# Substitutions in a minibinder against a Phenylobacterium AMP-binding enzyme

Target, an AMP-binding enzyme from Phenylobacterium sp., or possibly one domain of it: MLKTHHAVAEVAVVGVPDTAQGEVPWAFIEPDPEIMATDVLAAELKGFLRREVGDKAAPAHILFGPLPKTPSGEVVRPLLRRIAETGEAGDVSGLADRAVAAHLVKLRAEALG

Starting binder, 63 residues: SRIRAEARRIVEILAQFIAFLDRADLEEVGERYRRKLRDPDLPPLDRFIYEGLLAVVERRLRQ

Predicted structure:
């Protein structure tokens, strides 16, 4: 049960509008540096969440990568929501590292096409 | 302790997903966590995790 929590350094969950379910969770996960972020890990995390929290809590999408943060270290959740909903980062002037946003945009495009 | 700190980290992660549960789901999962906590053989880390999760669920139900 608990082995998978060592694979995850940090998580930010945002709610994204969904036609069928109203709002669904998207999880942006920064993996532990020594762990390979794979589809197997994503499936294991979804299964764990369904078992321990419930079907509605399982994220619709999991995207692995560094999280976008301010220089003070706060995760910029509005940016994550914007990327999830639209595929575009928008204004990134508040980020410590703008390359993080560009990377997540690419991952989102690959997940949704 | 390290075990308690580890449990708090896991609870903080899982609380983000609990936020998507409606009241009926919160009541169901809260009862499940209470059942887990009645097991005298529950490992210490798991016990701290379920205690934390139950606190999150109960706080949500009060709102």
């Amino acid at each position: 049960m608990l082995k998978t929590h060592h694979a995850v350094a940090e998580v930010a969950v945002v709610g994204v509008p969904d036609t069928a379910q109203g709002e669904v969770p998207w999880a942006f996960i920064e993996p532990d540096p020594e762990i390979m972020a794979t589809d197997v890990l994503a499936a294991e995390l979804k299964g764990f969440l369904r078992r321990e929290v419930g079907d509605k809590a399982a994220p619709a999408h999991i995207l692995f990568g560094p999280l976008p943060k301010t220089p003070s270290g706060e995760v910029v959740r509005p940016l994550l929501r914007r990327i999830a909903e639209t595929g575009e980062a928008g204004d990134v002037s508040g980020l410590a590292d703008r390359a993080v946003a560009a990377h997540l945009v690419k991952l989102r495009a690959e997940a949704l096409g | 302790s390290r075990i308690r700190a580890e449990a708090r980290r896991i609870v903080e992660i899982l609380a983000q997903f609990i936020a998507f549960l409606d009241r009926a789901d919160l009541e169901e999962v809260g009862e499940r966590y209470r059942r887990k906590l009645r097991d005298p053989d529950l490992p210490p880390l798991d016990r701290f995790i379920y205690e934390g999760l139950l606190a999150v669920v109960e706080r949500r139900l009060r709102q």

The target site combines a largely nonpolar strand surface (Val11, Val13, Gly15, Pro25, Ala27) with helical residues including His5, Phe48, Leu49, Glu52, Val53 and Lys56. The binder lays helix 1 across it, with support from helices 2 and 3.

All structures and binding effects here are computed and would need confirming by experiment. Every substitution is in the binder, and each variant is compared with the parent sequence, the best design up to that point.

## 1. Asp25Glu

Asp25, in helix 2, forms a salt bridge with target Lys56. Applied to the parent sequence, Asp25Glu is predicted to be roughly binding-neutral, and it is not kept. Glu25 packs against Lys56 and hydrogen-bonds to the target backbone at Asp55 and Lys56, which may offset the lost bridge.

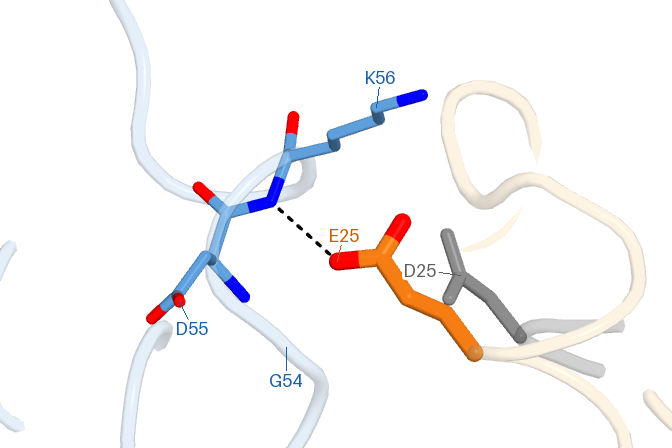
Asp25Glu near target Asp55 and Lys56, with the old side chain gray, the new one orange and target residues blue. Dashes in these pictures mark polar contacts in a single prediction; the text counts only contacts that most of the models share.

## 2. Phe20Asn

Phe20, in helix 1, covers target Val13, Gly15, Glu23, Val24 and Pro25. Under Phe20Asn, predicted affinity goes down. Asn20 only grazes Val13 and Pro25, and binder Phe17 and Ile18 lose some packing. A small polar amide is probably a poor cover for this broad patch.

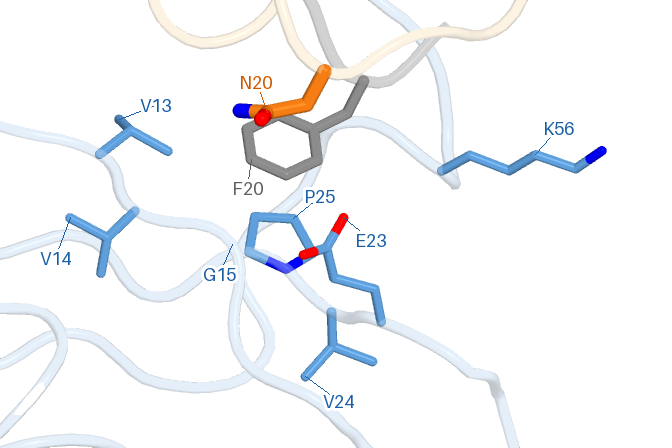
Phe20Asn beside target Val13, Gly15 and Pro25.

## 3. Phe17Lys

Phe17, in helix 1, sits among target Val11, Val13, Ala27, Leu49, Ala57 and Pro59. In the model, Phe17Lys strongly disfavors binding to the target. No reliable bound arrangement emerges, plausibly because a charge is costly to bury in this hydrophobic pocket.

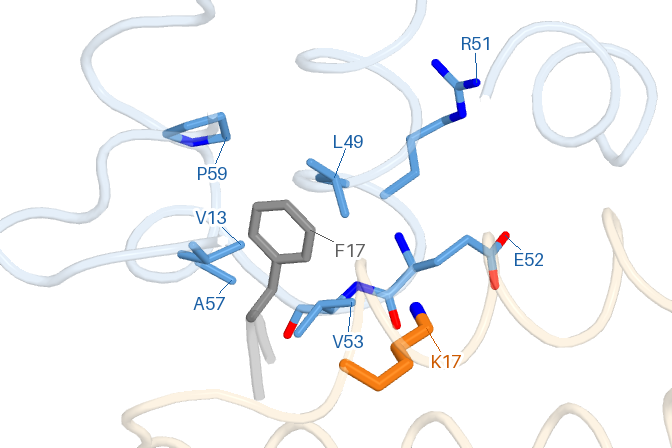
Phe17Lys, overlaid on the parent pose, with target Val13, Leu49, Ala57 and Pro59.

## 4. Pro44Glu

Pro44, in helix 3, has no persistent contact with the target. Pro44Glu is computed to be about neutral, and the parent sequence stays. Glu44 also stays clear of the target, which likely explains the indifference, although binder Ile49 now reaches target Met1.

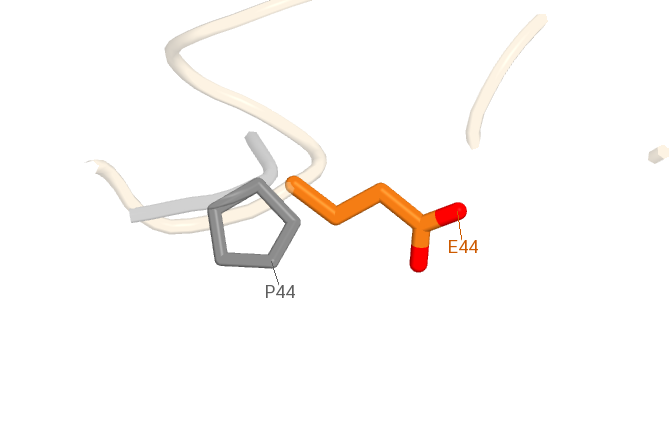
Pro44Glu, with no target residue close enough to draw.

## 5. Glu12Asp and Gln16Pro

In helix 1, Glu12 makes no lasting target contact. Gln16 packs against target Val13 and hydrogen-bonds to Arg77 and the backbone of Val11 and Val13. Under the pair, predicted affinity goes up, and both enter the parent sequence.

Asp12 brushes Val11, while Pro16 keeps only the Val13 packing. Binder Ile13 shifts from target Val11 to His5 and Val8, and Leu14 gains Leu49, while Phe17 loses Val11 and Ile18 loses Val53. Proline may reseat the helix in a way that outweighs the lost hydrogen bonds, but neither substitution is tested alone.

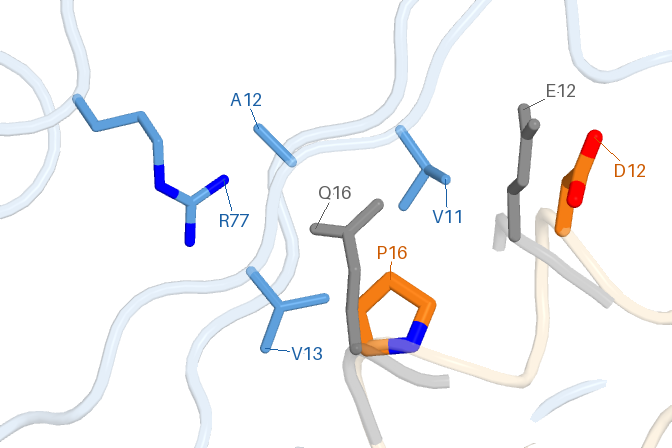
Gln16Pro and Glu12Asp near target Val11, Val13 and Arg77.

## 6. Arg9Gln and Phe17Ile

Arg9, in helix 1, hydrogen-bonds to the backbone of target Val8, and Phe17 fills the pocket around target Leu49 and Pro59. Together, the substitutions are predicted to strongly disfavor binding. The complex has no dependable pose. Branched isoleucine may fill the pocket less well than a flat ring, though shortening Arg9 could also contribute.

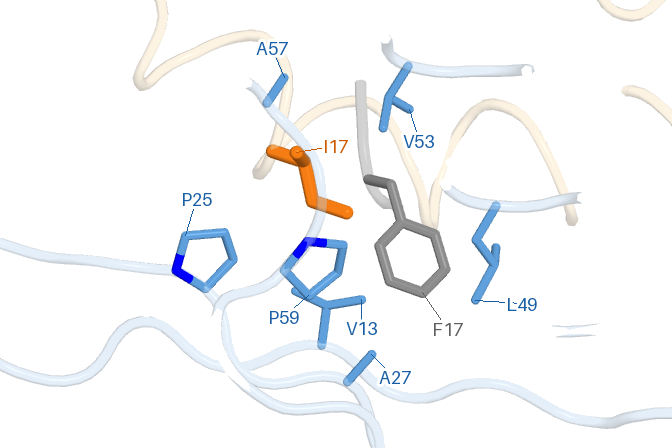
Phe17Ile among target Val13, Ala27, Leu49 and Pro59.

## 7. Leu14Gly

Leu14, in helix 1, rests against target Phe48 and Leu49. Applied to the parent sequence, Leu14Gly is predicted to favor binding, and it is carried forward. Gly14 hardly reaches either residue, but binder Ile10 now packs against Phe48. Glycine usually costs both packing and helix stability, so the inference is that removing bulk lets this helix settle better.

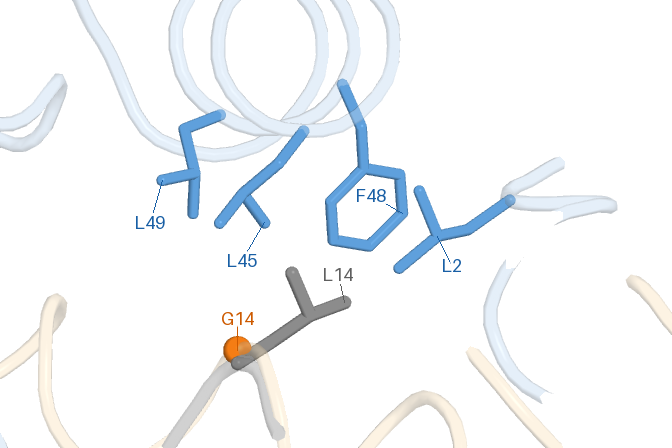
Leu14Gly facing target Phe48 and Leu49.

## 8. Phe20Lys and Tyr33Phe

Phe20 covers the target's strand patch. Tyr33, in helix 2, packs against target Glu52 and hydrogen-bonds to its backbone. Under these substitutions, computed affinity falls sharply, and no convincing complex forms. Lysine on a mostly nonpolar patch is a likely cause, but the loss of the tyrosine hydroxyl cannot be separated from it.

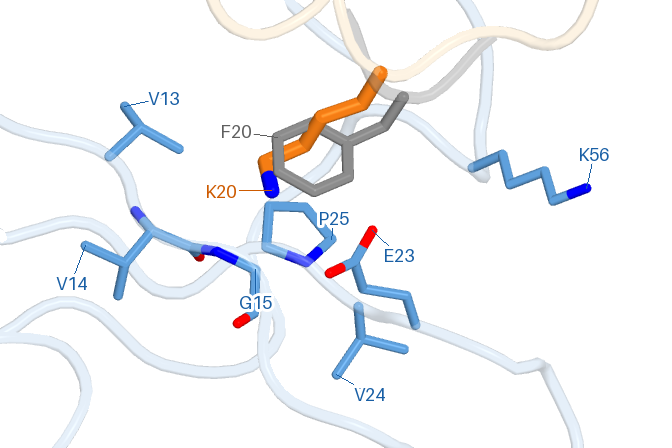
Phe20Lys, overlaid on the parent pose, with target Val13, Glu23 and Pro25.

## 9. Tyr50Lys

Tyr50, in helix 3, both packs against and hydrogen-bonds to target Glu52. Tyr50Lys disfavors modelled binding to the target. Lys50 forms a salt bridge with Glu52, but binder Tyr33 stops packing there and other contacts rearrange. An exposed ion pair apparently does not repay the loss of aromatic packing.

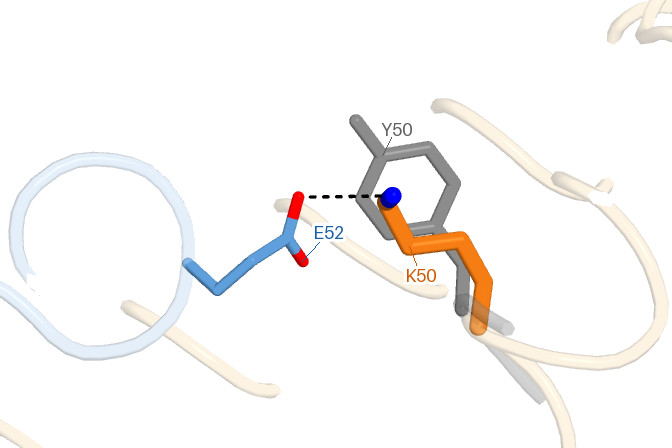
Tyr50Lys beside target Glu52.

## 10. Arg32His

Arg32, in helix 2, hydrogen-bonds to the backbone of target Arg51. Applied to the parent sequence, Arg32His is expected to disfavor binding. His32 bonds to Glu52 instead, and binder Phe20 loses target Glu23. Arginine's reach probably matters for getting to the backbone at the end of this target helix.

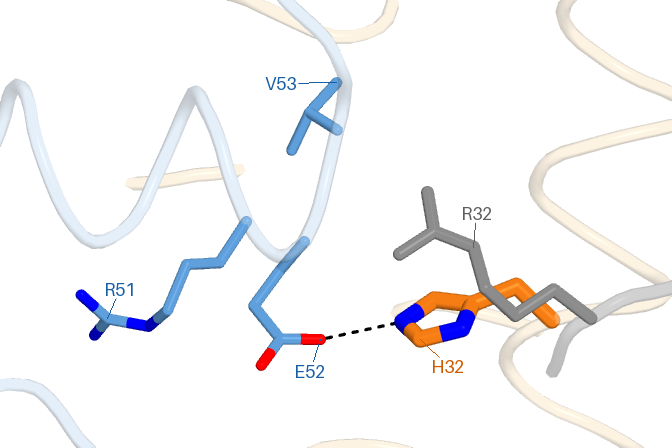
Arg32His near target Arg51 and Glu52.

## 11. Glu6Arg and Pro16Leu

Glu6, in helix 1, hydrogen-bonds to and packs against target His5, while Pro16 touches target Val13. Under the pair, predicted affinity drops steeply. The binder finds no well-defined position. Charge reversal beside His5, a change in helix shape without proline, or both could be responsible.

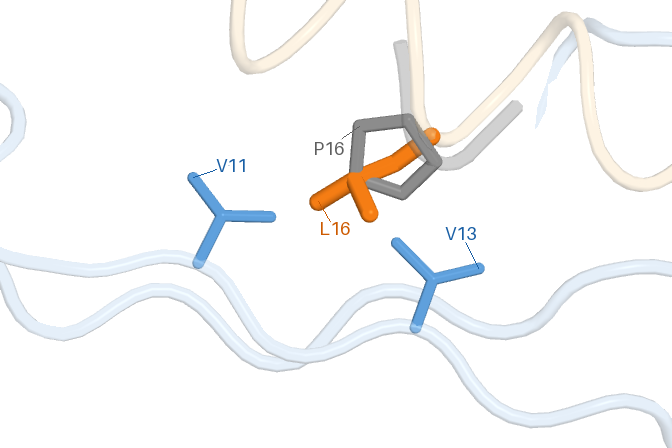
Pro16Leu, overlaid on the parent pose, with target Val11 and Val13.

## 12. Ile10Leu and Arg32Asn

Ile10, in helix 1, contacts target Leu2, His5 and Phe48, and Arg32 bonds to the target's Arg51 backbone. This combination is computed to strongly disfavor binding. Leu10 keeps His5 and Phe48, but both it and binder Ile13 lose Leu2. Asn32, probably too short, makes no stable contact. Two parts of the interface thus seem to loosen, in unknown proportion.

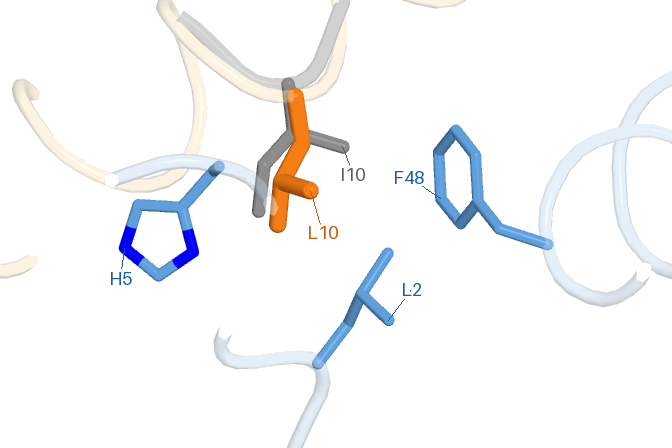
Ile10Leu among target Leu2, His5 and Phe48.

## 13. Phe17Leu and Phe20Trp

Phe17 occupies the target's hydrophobic pocket and Phe20 the adjoining strand patch. Applied together, the substitutions are predicted to weaken binding greatly, and no trustworthy pose results. Both replacements are hydrophobic, which suggests that shape matters: leucine may underfill the pocket, or tryptophan may crowd the patch.

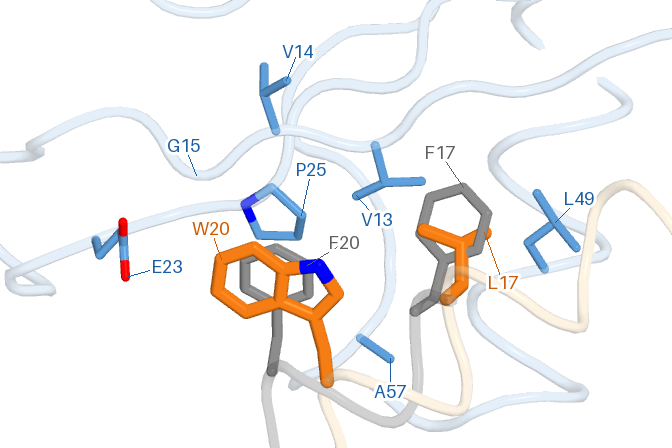
Phe17Leu and Phe20Trp with target Val13, Pro25, Leu49 and Ala57.

## 14. Arg9Lys and Phe20Leu

Arg9 now hydrogen-bonds to target His5 and the Val8 backbone, and Phe20 spans the strand patch. Under the pair, modelled affinity goes down. Lys9 keeps the Val8 bond but only packs against His5. Leu20 holds Val13 and Pro25 while losing Gly15, Glu23 and Val24. Either partial replacement could account for the decline.

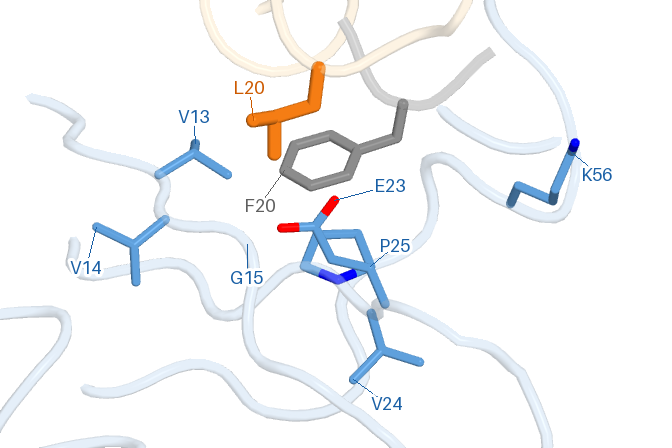
Phe20Leu over target Val13, Gly15 and Pro25.

## 15. Lys36Tyr

Lys36, in helix 2, only skims target Glu52. Lys36Tyr is predicted to favor binding to the target, and it joins the parent sequence. Tyr36 touches Glu52 just as lightly, so the contacts do not explain the gain.

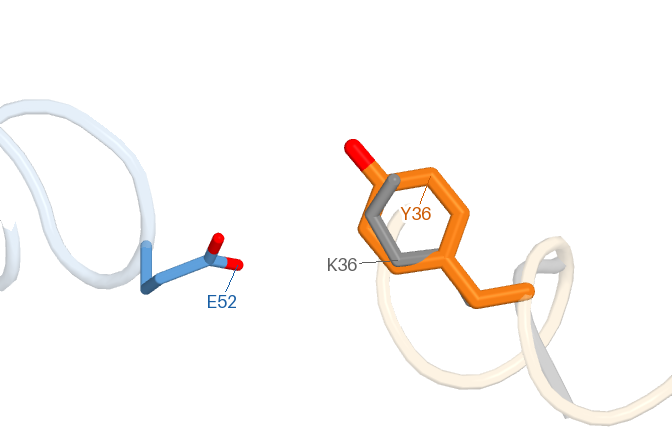
Lys36Tyr near target Glu52.

## 16. Glu6Tyr and Arg32Trp

Glu6 engages target His5, and Arg32 bonds to the backbone of target Arg51 and Glu52. Applied to the parent sequence, the pair is predicted to strongly disfavor binding. No credible complex emerges. Bulky rings may be unable to reproduce these polar contacts, though neither substitution is isolated.

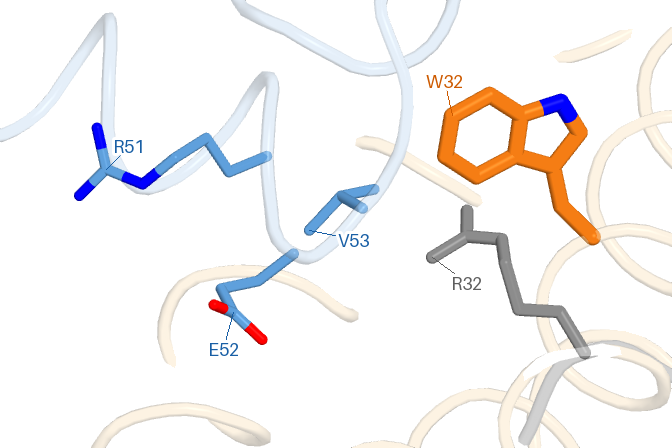
Arg32Trp near target Arg51, Glu52 and Val53.

## 17. Phe20Gly

Phe20 still lies across target Val13, Gly15, Glu23, Val24 and Pro25. Under Phe20Gly, computed affinity falls sharply, with no reliable pose. Removing the side chain presumably leaves the patch uncovered, in line with the decline seen with asparagine.

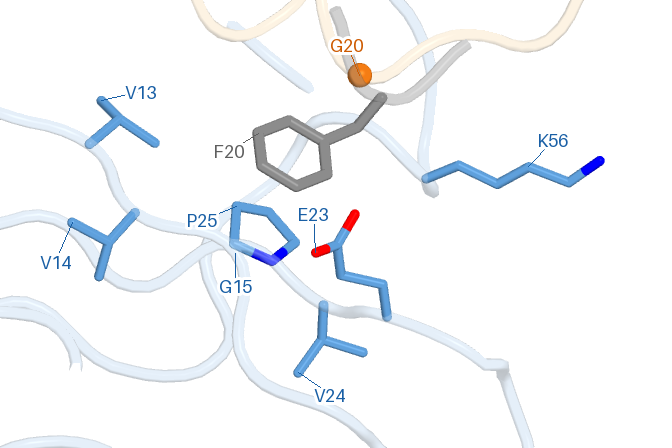
Phe20Gly, overlaid on the parent pose, with target Val13, Gly15 and Pro25.

## The resulting design

The best design is variant 15, carrying Glu12Asp, Leu14Gly, Gln16Pro and Lys36Tyr. It is predicted to bind far better than the starting binder, with a confidently modelled interface.

Its sequence: SRIRAEARRIVDIGAPFIAFLDRADLEEVGERYRRYLRDPDLPPLDRFIYEGLLAVVERRLRQ

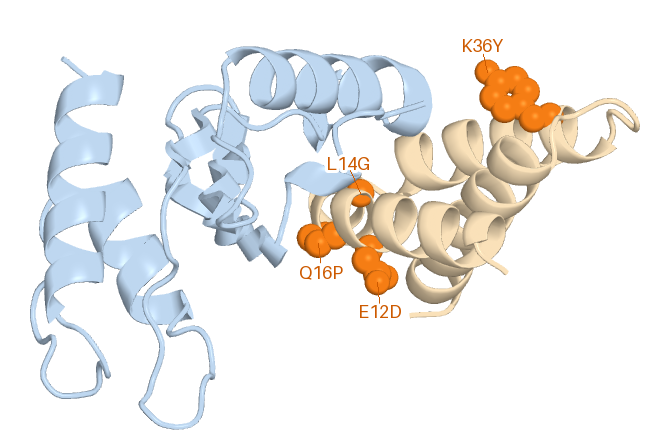
The whole final complex, with the target pale blue, the binder pale orange and side chains that differ from the start as orange spheres.

## What this target wants

The predictions favor two phenylalanines on binder helix 1: Phe17 in the pocket of target Val13, Ala27, Leu49, Ala57 and Pro59, and Phe20 across the patch around target Gly15 and Pro25. Every variant that replaces either fares worse, although the aliphatic and tryptophan replacements appear only in pairs.

Nearby, the models favor glycine over leucine at binder position 14, and Asp12 with Pro16 as a pair. Binder Glu6, Arg9, Ile10 and Ile13 surround target His5 with polar and nonpolar contacts, though their individual contributions are untested.

Around target Arg51 and Glu52, the predictions favor a long hydrogen-bond donor at binder position 32 and tyrosine over lysine at 36 and 50. Binder Asp22 and Asp25 pair with target Lys56, and glutamate serves about equally at 25. The predictions argue against a charge at position 17, a small or polar residue at 20, shortening Arg32, and trading the Tyr50 ring for a salt bridge.